The target was a Cro/Cl family transcriptional regulator from Pseudomonas.

Target sequence: MPGKERPIDQVVRLAGGQAELARRCNTSQPRIWQCINRNQRVPADLVIPFEKAVMGEVTRHQLRPDLYPVETTEAPSE

Starting antibody Fv, numbered sequentially along each chain: VH: QVQLVQSGAEVKKPGASVKVSCKASGYTFTDYYMHWVRQAPGQGLEWMGEIDAGDGETNYNEKFNTRVTMTRDTSTSTVYMELSSLRSEDTAVYYCVLMFLGEDDSLSSYWGQGTTVTVSS VL: DIQLTQSPSFLSASVGDRVTITCSASTSSRSFEWYQQKPGKAPKLLIYTASNLQSGVPSRFSGSGSGTEFTLTISSLQPEDFATYYCHQLYINLGTFGQGTKLEIK

Backbone model:
């Protein structure tokens, strides 16, 4: 599979760069830089903001599957 | 301007616990991980783990995973490292370490002054 | 487990010599550093991201390498370069230091 991109790289690209992602998520570039350059897990408090920043194109389940596992049973919506 | 100031030296008996503090200043505390590194006398540097000062999540070296706990207090900009079930081989200098990102994407490291922990019967 | 193996563990050289210290990693990482430590002092960062000199570090120090093989070179050894040198790889789940290279000046 050529060019497999990490979820964090997708989020940064879709948001238009680290600085813009930081602005959309009310956070700082150092927090994002560490995810990219230190193979750091996305901080728990940034998972939902990142998902929202890219309109759900990259989901919480992709960013932190340990915190947001994909549900295999139909959730009650009623 | 970045400054890391650690708590003072400790003498402990085997089986006890020690809690070392590291007070940070001169930067946005919650933007960075704080790392802990120790060095036994005459030995090399050993990475113990890290804590995200922003959300409190930790990653520990497997060697210490069952004995180490790292916490932080954002109101005082202070990180704590607690090591339990102390053994004589835990005698070392313990450092808190910050890897600071400058505006030009350069990294700098800042080390606390070190805390000597001596474990002896 | 990340393993960093430095070679050599001990090196004795004369002022003016070119010295080379190597570090072999079991895992590739973008975060790769070289530190210098003198007795009684905390380590000092020399090189970050494999090849970038920290501000204030003399140009006789250089770093190179990628993937799993990295080298620190001192092009003309000076008396103040007597120290122990550590390679370091730091990622969220796995941080590690090499065992160190003690450099003595003859």
């Amino acid at each position: 599979m050529p060019g497999k991109e990490r979820p964090i790289d997708q989020v940064v690209r879709l948001a238009g760069g680290q600085a813009e992602l930081a602005r959309r998520c009310n956070t700082s570039q150092p927090r994002i830089w560490q995810c990219i350059n230190r193979n750091q897990r996305v901080p728990a408090d940034l998972v939902i903001p990142f998902e929202k920043a890219v309109m759900g194109e990259v989901t919480r389940h992709q960013l932190r599957p340990d915190l947001y596992p994909v549900e295999t049973t139909e959730a009650p919506s009623e | 301007q970045v400054q890391l100031v650690q708590s003072g030296a400790e003498v402990k008996k085997p089986g006890a616990s020690v809690k070392v503090s590291c007070k940070a200043s001169g930067y946005t505390f919650t933007d960075y991980y704080m790392h802990w590194v120790r060095q036994a006398p005459g030995q090399g540097l050993e990475w113990m783990g890290e804590i995200d000062a922003g959300d409190g999540e930790t990653n520990y070296n497997e060697k210490f995973n069952t004995r180490v706990t790292m916490t932080r207090d954002t109101s005082t900009s202070t990180v704590y490292m607690e090591l339990s079930s102390l053994r004589s081989e835990d005698t070392a200098v313990y450092y808190c370490v910050l890897m600071f990102l400058g505006e030009d994407d350069s990294l700098s490291s800042y080390w606390g002054q070190g805390t000597t922990v001596t474990v002896s019967s | 487990d990340i393993q960093l193996t430095q070679s050599p563990s001990f090196l004795s050289a004369s002022v003016g010599d070119r010295v080379t210290i190597t570090c072999s990693a079991s895992t590739s990482s973008r975060s790769f550093e070289w530190y210098q430590q003198k007795p009684g002092k905390a380590p000092k960062l020399l090189i970050y991201t494999a090849s970038n000199l920290q501000s204030g570090v003399p140009s006789r120090f250089s770093g190179s390498g990628s993937g799993t093989e990295f080298t620190l070179t001192i092009s003309s050894l000076q008396p103040e370069d007597f120290a122990t040198y550590y390679c370091h790889q730091l990622y969220i789940n796995l941080g590690t230091f090499g065992q160190g290279t003690k450099l003595e000046i003859k």

Nothing here was measured; every structure and outcome is a computed prediction.

Round 1, heavy-chain T30V/light-chain E33G, was predicted to bind far worse than the starting design, our reference. Heavy-chain Thr30 had only grazed target Arg31, as light-chain Glu33 had target Arg38. With no reliable model of the mutant complex, those faint contacts explained little.

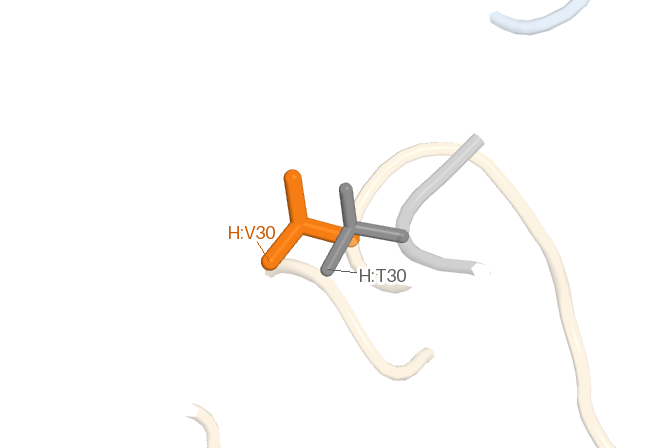
Heavy-chain T30V, with the old side chain gray and the new one orange; target residues, blue in close-ups, were too distant to draw. In every panel, a dashed line is a polar contact in that particular model; only those that persist from model to model count as bonds in the text.

In round 2, heavy-chain D55L/L101F was predicted to be strongly deleterious. Asp55 had formed a salt bridge with target Arg31 and a hydrogen bond to the backbone of target Ala44, while Leu101 had rested on target Pro30 and Trp33. The mutant could not be placed confidently. Losing aspartate's polar bonds was one plausible cause, and phenylalanine's bulk another.

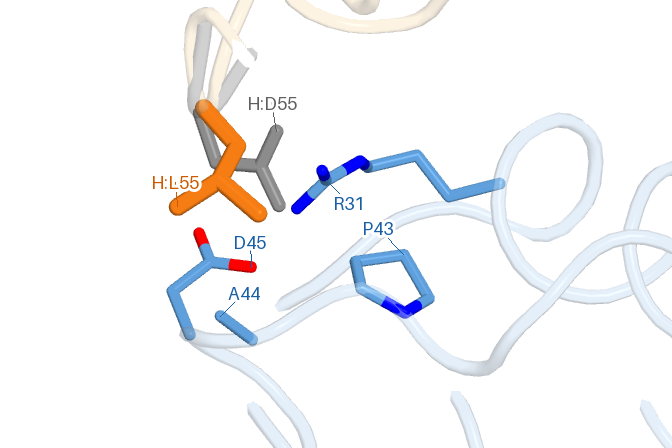
Heavy-chain D55L, overlaid on the reference pose, with target Arg31, Pro43, Ala44 and Asp45.

Round 3, heavy-chain Y33N/light-chain L90W, gave a much poorer predicted binder. Heavy-chain Tyr33 had lain against target Gln40, and light-chain Leu90 against target Arg38. Shrinking one might have left a gap, and enlarging the other a clash, but no dependable pose emerged.

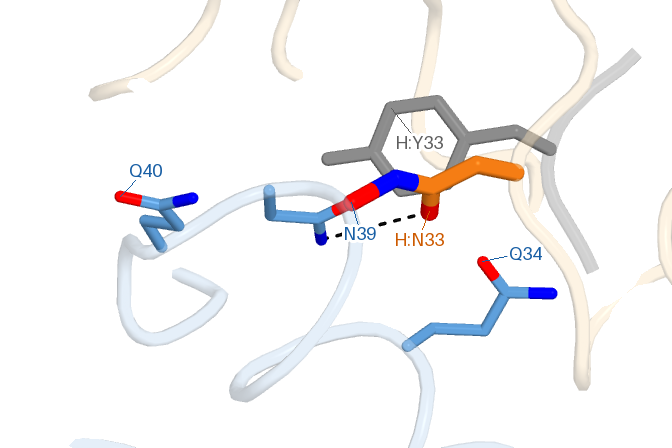
Heavy-chain Y33N with target Gln34, Asn39 and Gln40.

Heavy-chain Y33H/L107S, in round 4, was predicted to bind worse. His33 traded tyrosine's contact with target Gln40 for packing and a hydrogen bond at target Asn39. The small, polar Ser107 gave up leucine's contact with target Trp33. Heavy-chain Asn59 and Leu101 also let go of target Arg41 and Pro30, respectively, so the losses apparently outweighed the new bond.

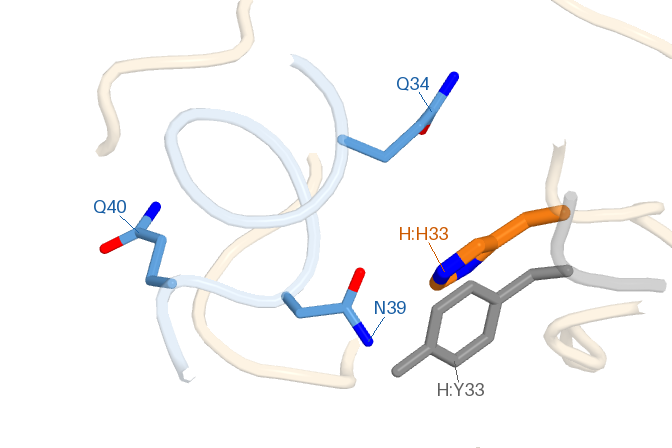
Heavy-chain Y33H with target Gln34, Asn39 and Gln40.

Round 5 brought heavy-chain D52N/light-chain L90T, a far poorer predicted binder. Its pose was unresolved, but neutral asparagine could not keep Asp52's salt bridge to target Arg31, and threonine offered target Arg38 less nonpolar surface than Leu90 had. Either loss could have mattered.

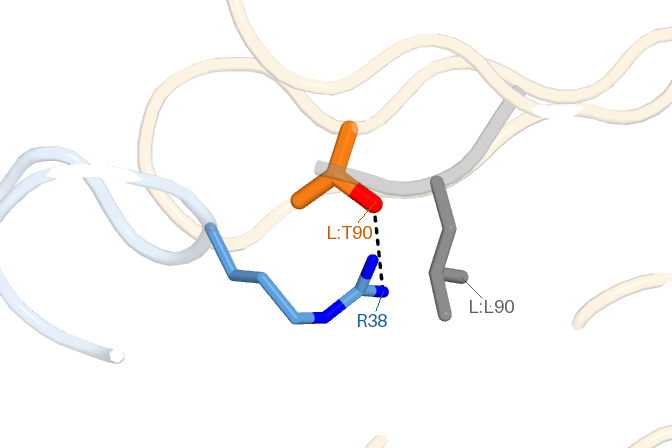
Light-chain L90T with target Arg38.

In round 6, light-chain E33V alone was predicted to be severely deleterious. No convincing complex formed, although Glu33 had made only marginal contact with target Arg38. Its negative charge may have balanced that arginine or supported the surrounding loops, which would also fit round 1.

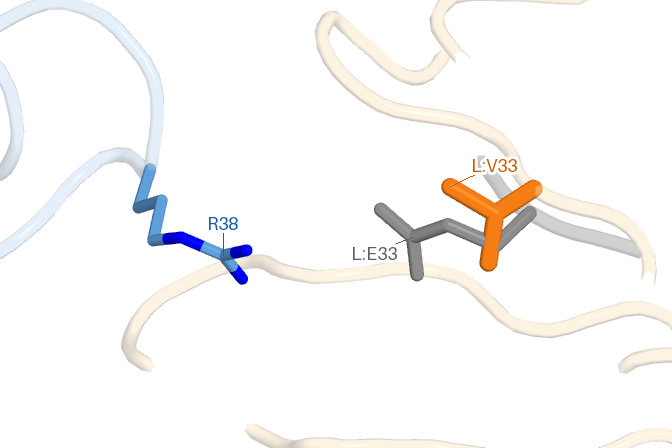
Light-chain E33V, overlaid on the reference pose, with target Arg38.

Round 7, heavy-chain L101F/light-chain N93K, was predicted to bind much worse. Phenylalanine may have crowded target Pro30 and Trp33, where leucine had fitted. Lysine added positive charge near target Arg41, which Asn93 had just brushed. Without a trustworthy pose, both explanations remained conjecture.

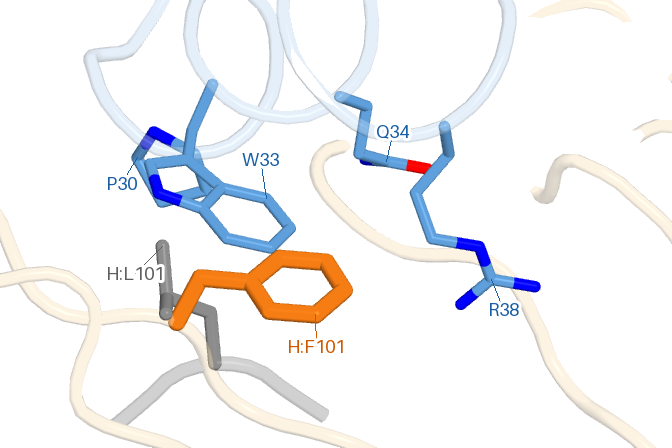
Heavy-chain L101F with target Pro30, Trp33, Gln34 and Arg38.

Heavy-chain Y33F/L101W followed in round 8 and was a much poorer predicted binder. It removed the hydroxyl from the ring beside target Gln40 and put a still larger residue by target Pro30 and Trp33. Every design with an aromatic at heavy-chain 101 had now lacked a reliable pose, suggesting limited room, though each carried a second mutation.

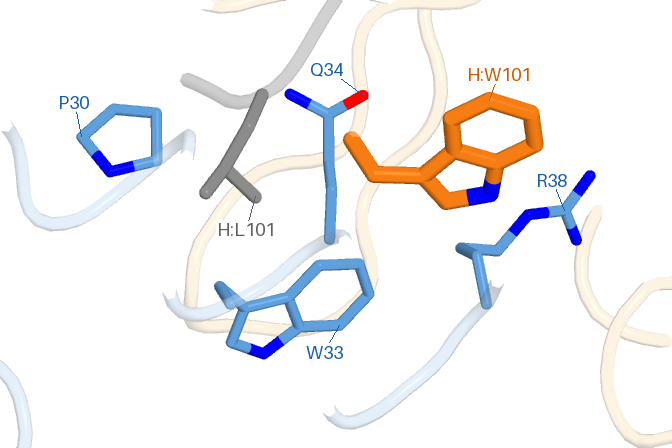
Heavy-chain L101W with target Pro30, Trp33, Gln34 and Arg38.

In round 9, heavy-chain G54A was predicted to be beneficial. This CDR-H2 glycine had scarcely reached target Arg31, whereas alanine packed against it, its methyl group probably filling a small space. Light-chain Leu90 also gained a backbone hydrogen bond to target Gln40, although heavy-chain Asp52 drew near the like-charged target Asp45. This design became the reference.

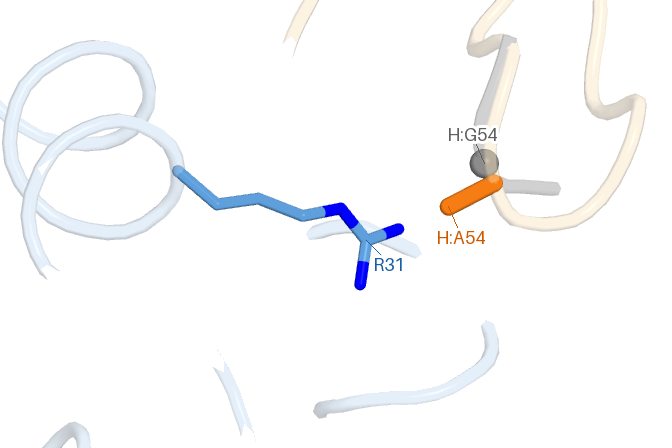
Heavy-chain G54A with target Arg31.

Round 10, heavy-chain Y32E/light-chain R30D, was predicted to bind far worse. In the reference, heavy-chain Tyr32 had covered target Pro30 and Gln34, and light-chain Arg30, though near target Arg6, had formed a salt bridge with target Asp9. The mutant's placement was uncertain; lost ring packing or repulsion from Asp9 could have been responsible.

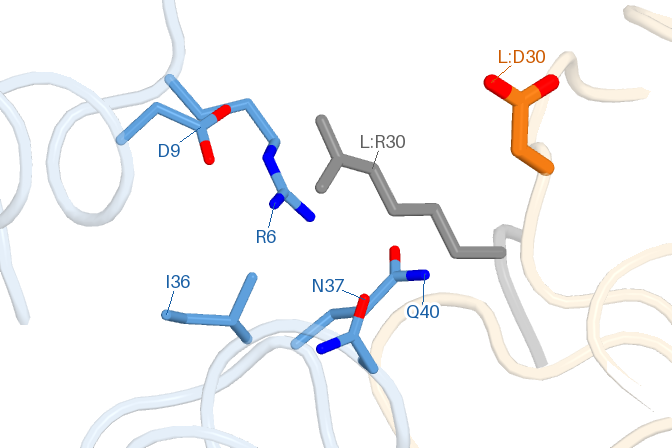
Light-chain R30D with target Arg6, Asp9, Asn37 and Gln40.

Round 11, heavy-chain L101V/light-chain L90E, produced a better predicted binder. Light-chain Leu90, in CDR-L3, had leaned on target Arg38 and Asn39; glutamate instead made a salt bridge to Arg38 and hydrogen-bonded to target Gln40. In CDR-H3, the smaller Val101 lost target Pro30 but kept target Trp33, where heavy-chain Asp105 joined it. Charge pairing was an attractive explanation, but neither mutation was tested alone. Both entered the reference.

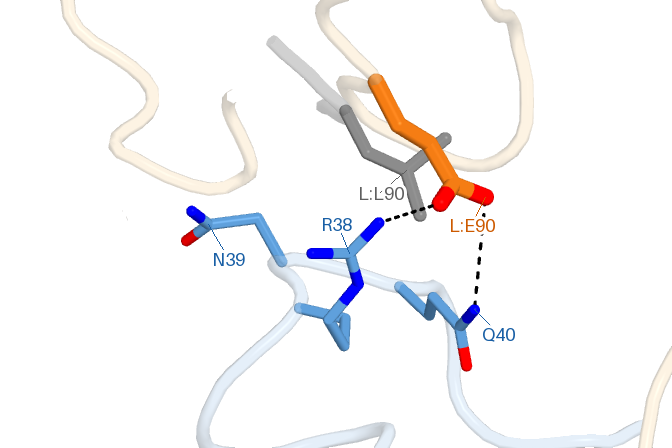
Light-chain L90E with target Arg38, Asn39 and Gln40.

Heavy-chain Y33W, in round 12, was predicted to be deleterious. Tryptophan sat against target Asn39 rather than Gln40, and its backbone hydrogen-bonded to target Gln34. Histidine had shifted similarly, hinting that tyrosine suited this space better.

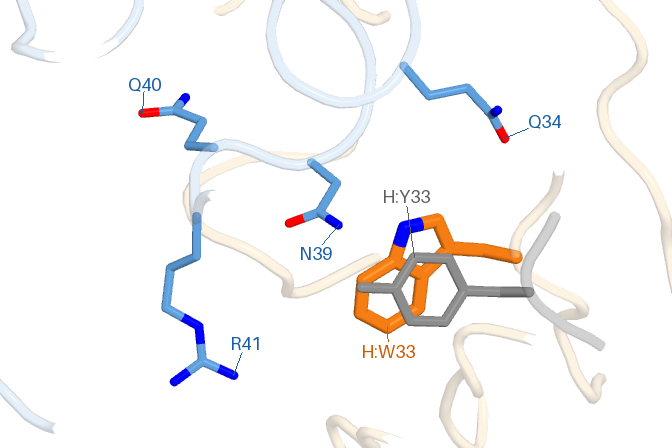
Heavy-chain Y33W with target Gln34, Asn39, Gln40 and Arg41.

In round 13, light-chain N93G gave a poorer predicted binder. Asn93 had packed against target Gln40 and hydrogen-bonded to the backbone of target Arg41. Glycine, lacking a side chain, only skimmed the target and may also have loosened CDR-L3.

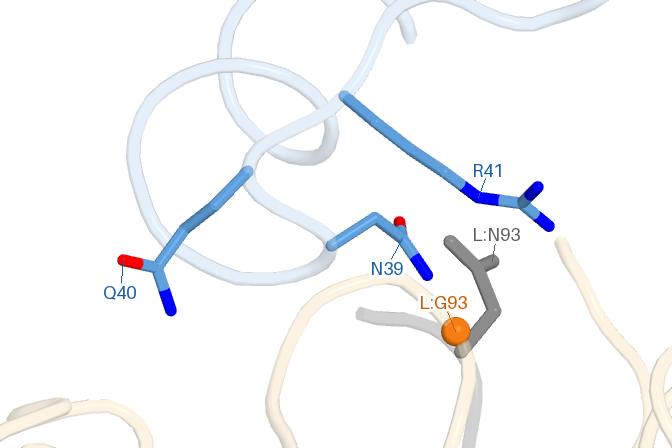
Light-chain N93G with target Asn39, Gln40 and Arg41.

Round 14, heavy-chain Y32R/E57F, was predicted to be highly deleterious. Tyr32 had contacted target Gln34, and Glu57 had paired with target Arg64. No pose was credible, perhaps because the mutations removed a salt bridge and added positive charge facing an arginine-rich surface.

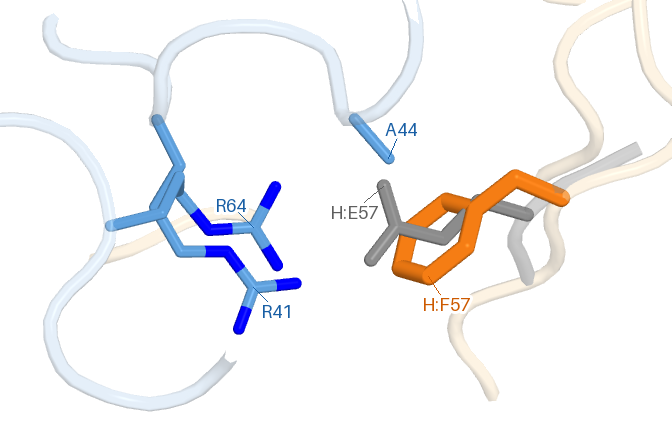
Heavy-chain E57F, overlaid on the reference pose, with target Arg41, Ala44 and Arg64.

With light-chain N93Y, round 15 was predicted to bind much worse. Tyrosine lay against target Arg41 and made a main-chain hydrogen bond with target Asn39, but lost asparagine's contacts with target Gln40 and the Arg41 backbone. Neighbouring light-chain Ile92 lost its own bond to Asn39. Taken with glycine, this suggested a need for asparagine's compact, polar side chain.

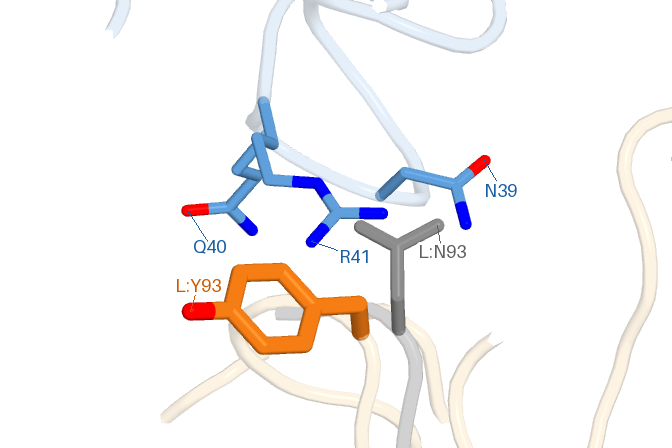
Light-chain N93Y with target Asn39, Gln40 and Arg41.

Round 16, heavy-chain M99F/light-chain I92D, yielded a poorer predicted binder. Light-chain Asp92 simply kept isoleucine's backbone bond to target Asn39 and its packing against target Arg41. Heavy-chain Phe99 pressed on target Arg38, which methionine had hardly reached, but heavy-chain Leu107 and light-chain Ser31 lost contacts there, and heavy-chain Asp105 left target Trp33. The ring may have displaced its neighbours.

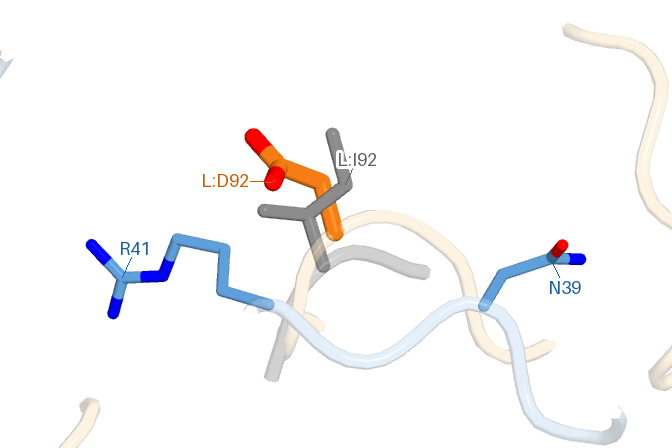
Light-chain I92D with target Asn39 and Arg41.

Light-chain Y91L, in round 17, was predicted to be deleterious. Tyr91 had rested against target Asn39, which the smaller leucine scarcely reached. Nearby light-chain Asn93 lost its contacts with target Gln40 and Arg41, and light-chain Ser31 its bond to the backbone of target Arg38. The ring may therefore have held the light-chain loops in place as well as covering Asn39.

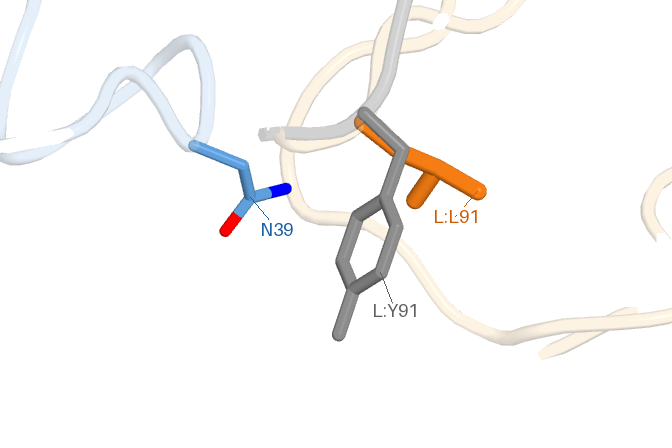
Light-chain Y91L with target Asn39.

In round 18, heavy-chain F100T/light-chain I92D was predicted to bind better. Light-chain Asp92 again kept isoleucine's contacts, now adding a salt bridge to target Arg41. Neither residue at heavy-chain 100 touched the target consistently, so any contribution was probably indirect. Heavy-chain Val101 reached target Pro30, and light-chain Ser31 hydrogen-bonded to target Asn39. Given round 16, I92D could not take sole credit, and both mutations were kept.

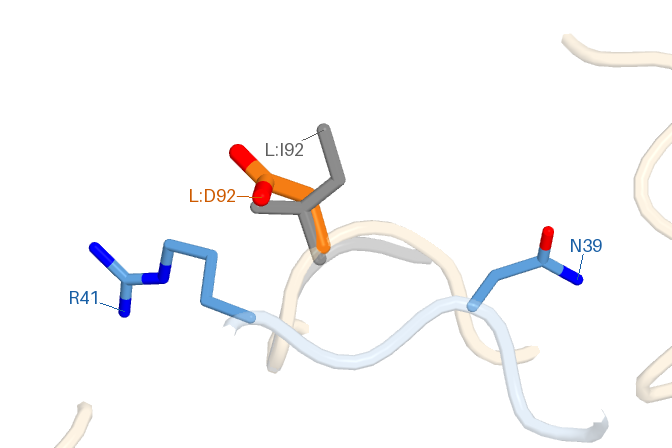
Light-chain I92D with target Asn39 and Arg41.

That design was the best overall, carrying heavy-chain G54A/F100T/L101V and light-chain L90E/I92D. It was predicted to bind far better than the starting antibody, and its interface was modelled with confidence.

Final sequence: VH: QVQLVQSGAEVKKPGASVKVSCKASGYTFTDYYMHWVRQAPGQGLEWMGEIDAADGETNYNEKFNTRVTMTRDTSTSTVYMELSSLRSEDTAVYYCVLMTVGEDDSLSSYWGQGTTVTVSS VL: DIQLTQSPSFLSASVGDRVTITCSASTSSRSFEWYQQKPGKAPKLLIYTASNLQSGVPSRFSGSGSGTEFTLTISSLQPEDFATYYCHQEYDNLGTFGQGTKLEIK

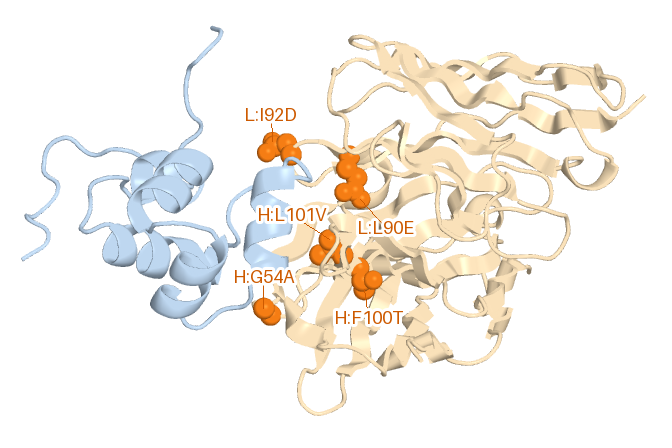
The whole final complex, with the target pale blue, the antibody pale orange and the side chains that differed from the start as orange spheres.

So what did this target want from a binder? Above all, the predictions favored acidic side chains facing its arginines. In the final model, heavy-chain Asp52 paired with target Arg31, heavy-chain Glu57 with target Arg64, light-chain Glu33 and Glu90 with target Arg38, and light-chain Asp92 with target Arg41. Heavy-chain Asp55 added hydrogen bonds to the target backbone at Ala44 and Asp45.

Around those charges, the predictions favored side chains of the fitting size. That meant aliphatic residues at heavy-chain 101 and 107 against target Trp33, and alanine over glycine at heavy-chain 54. It meant tyrosines at heavy-chain 32 and 33 and light-chain 91, covering target Pro30, Gln34, Gln40 and Asn39, and a compact, polar asparagine at light-chain 93.

They disfavored designs that removed the interface acids, replaced those tyrosines, added positive charge or put bulky rings at heavy-chain 99 and 101 or light-chain 90 and 93. Many of those mutations came in pairs, so the clearest warnings were the single ones, against replacing heavy-chain Tyr33 or light-chain Glu33, Tyr91 and Asn93.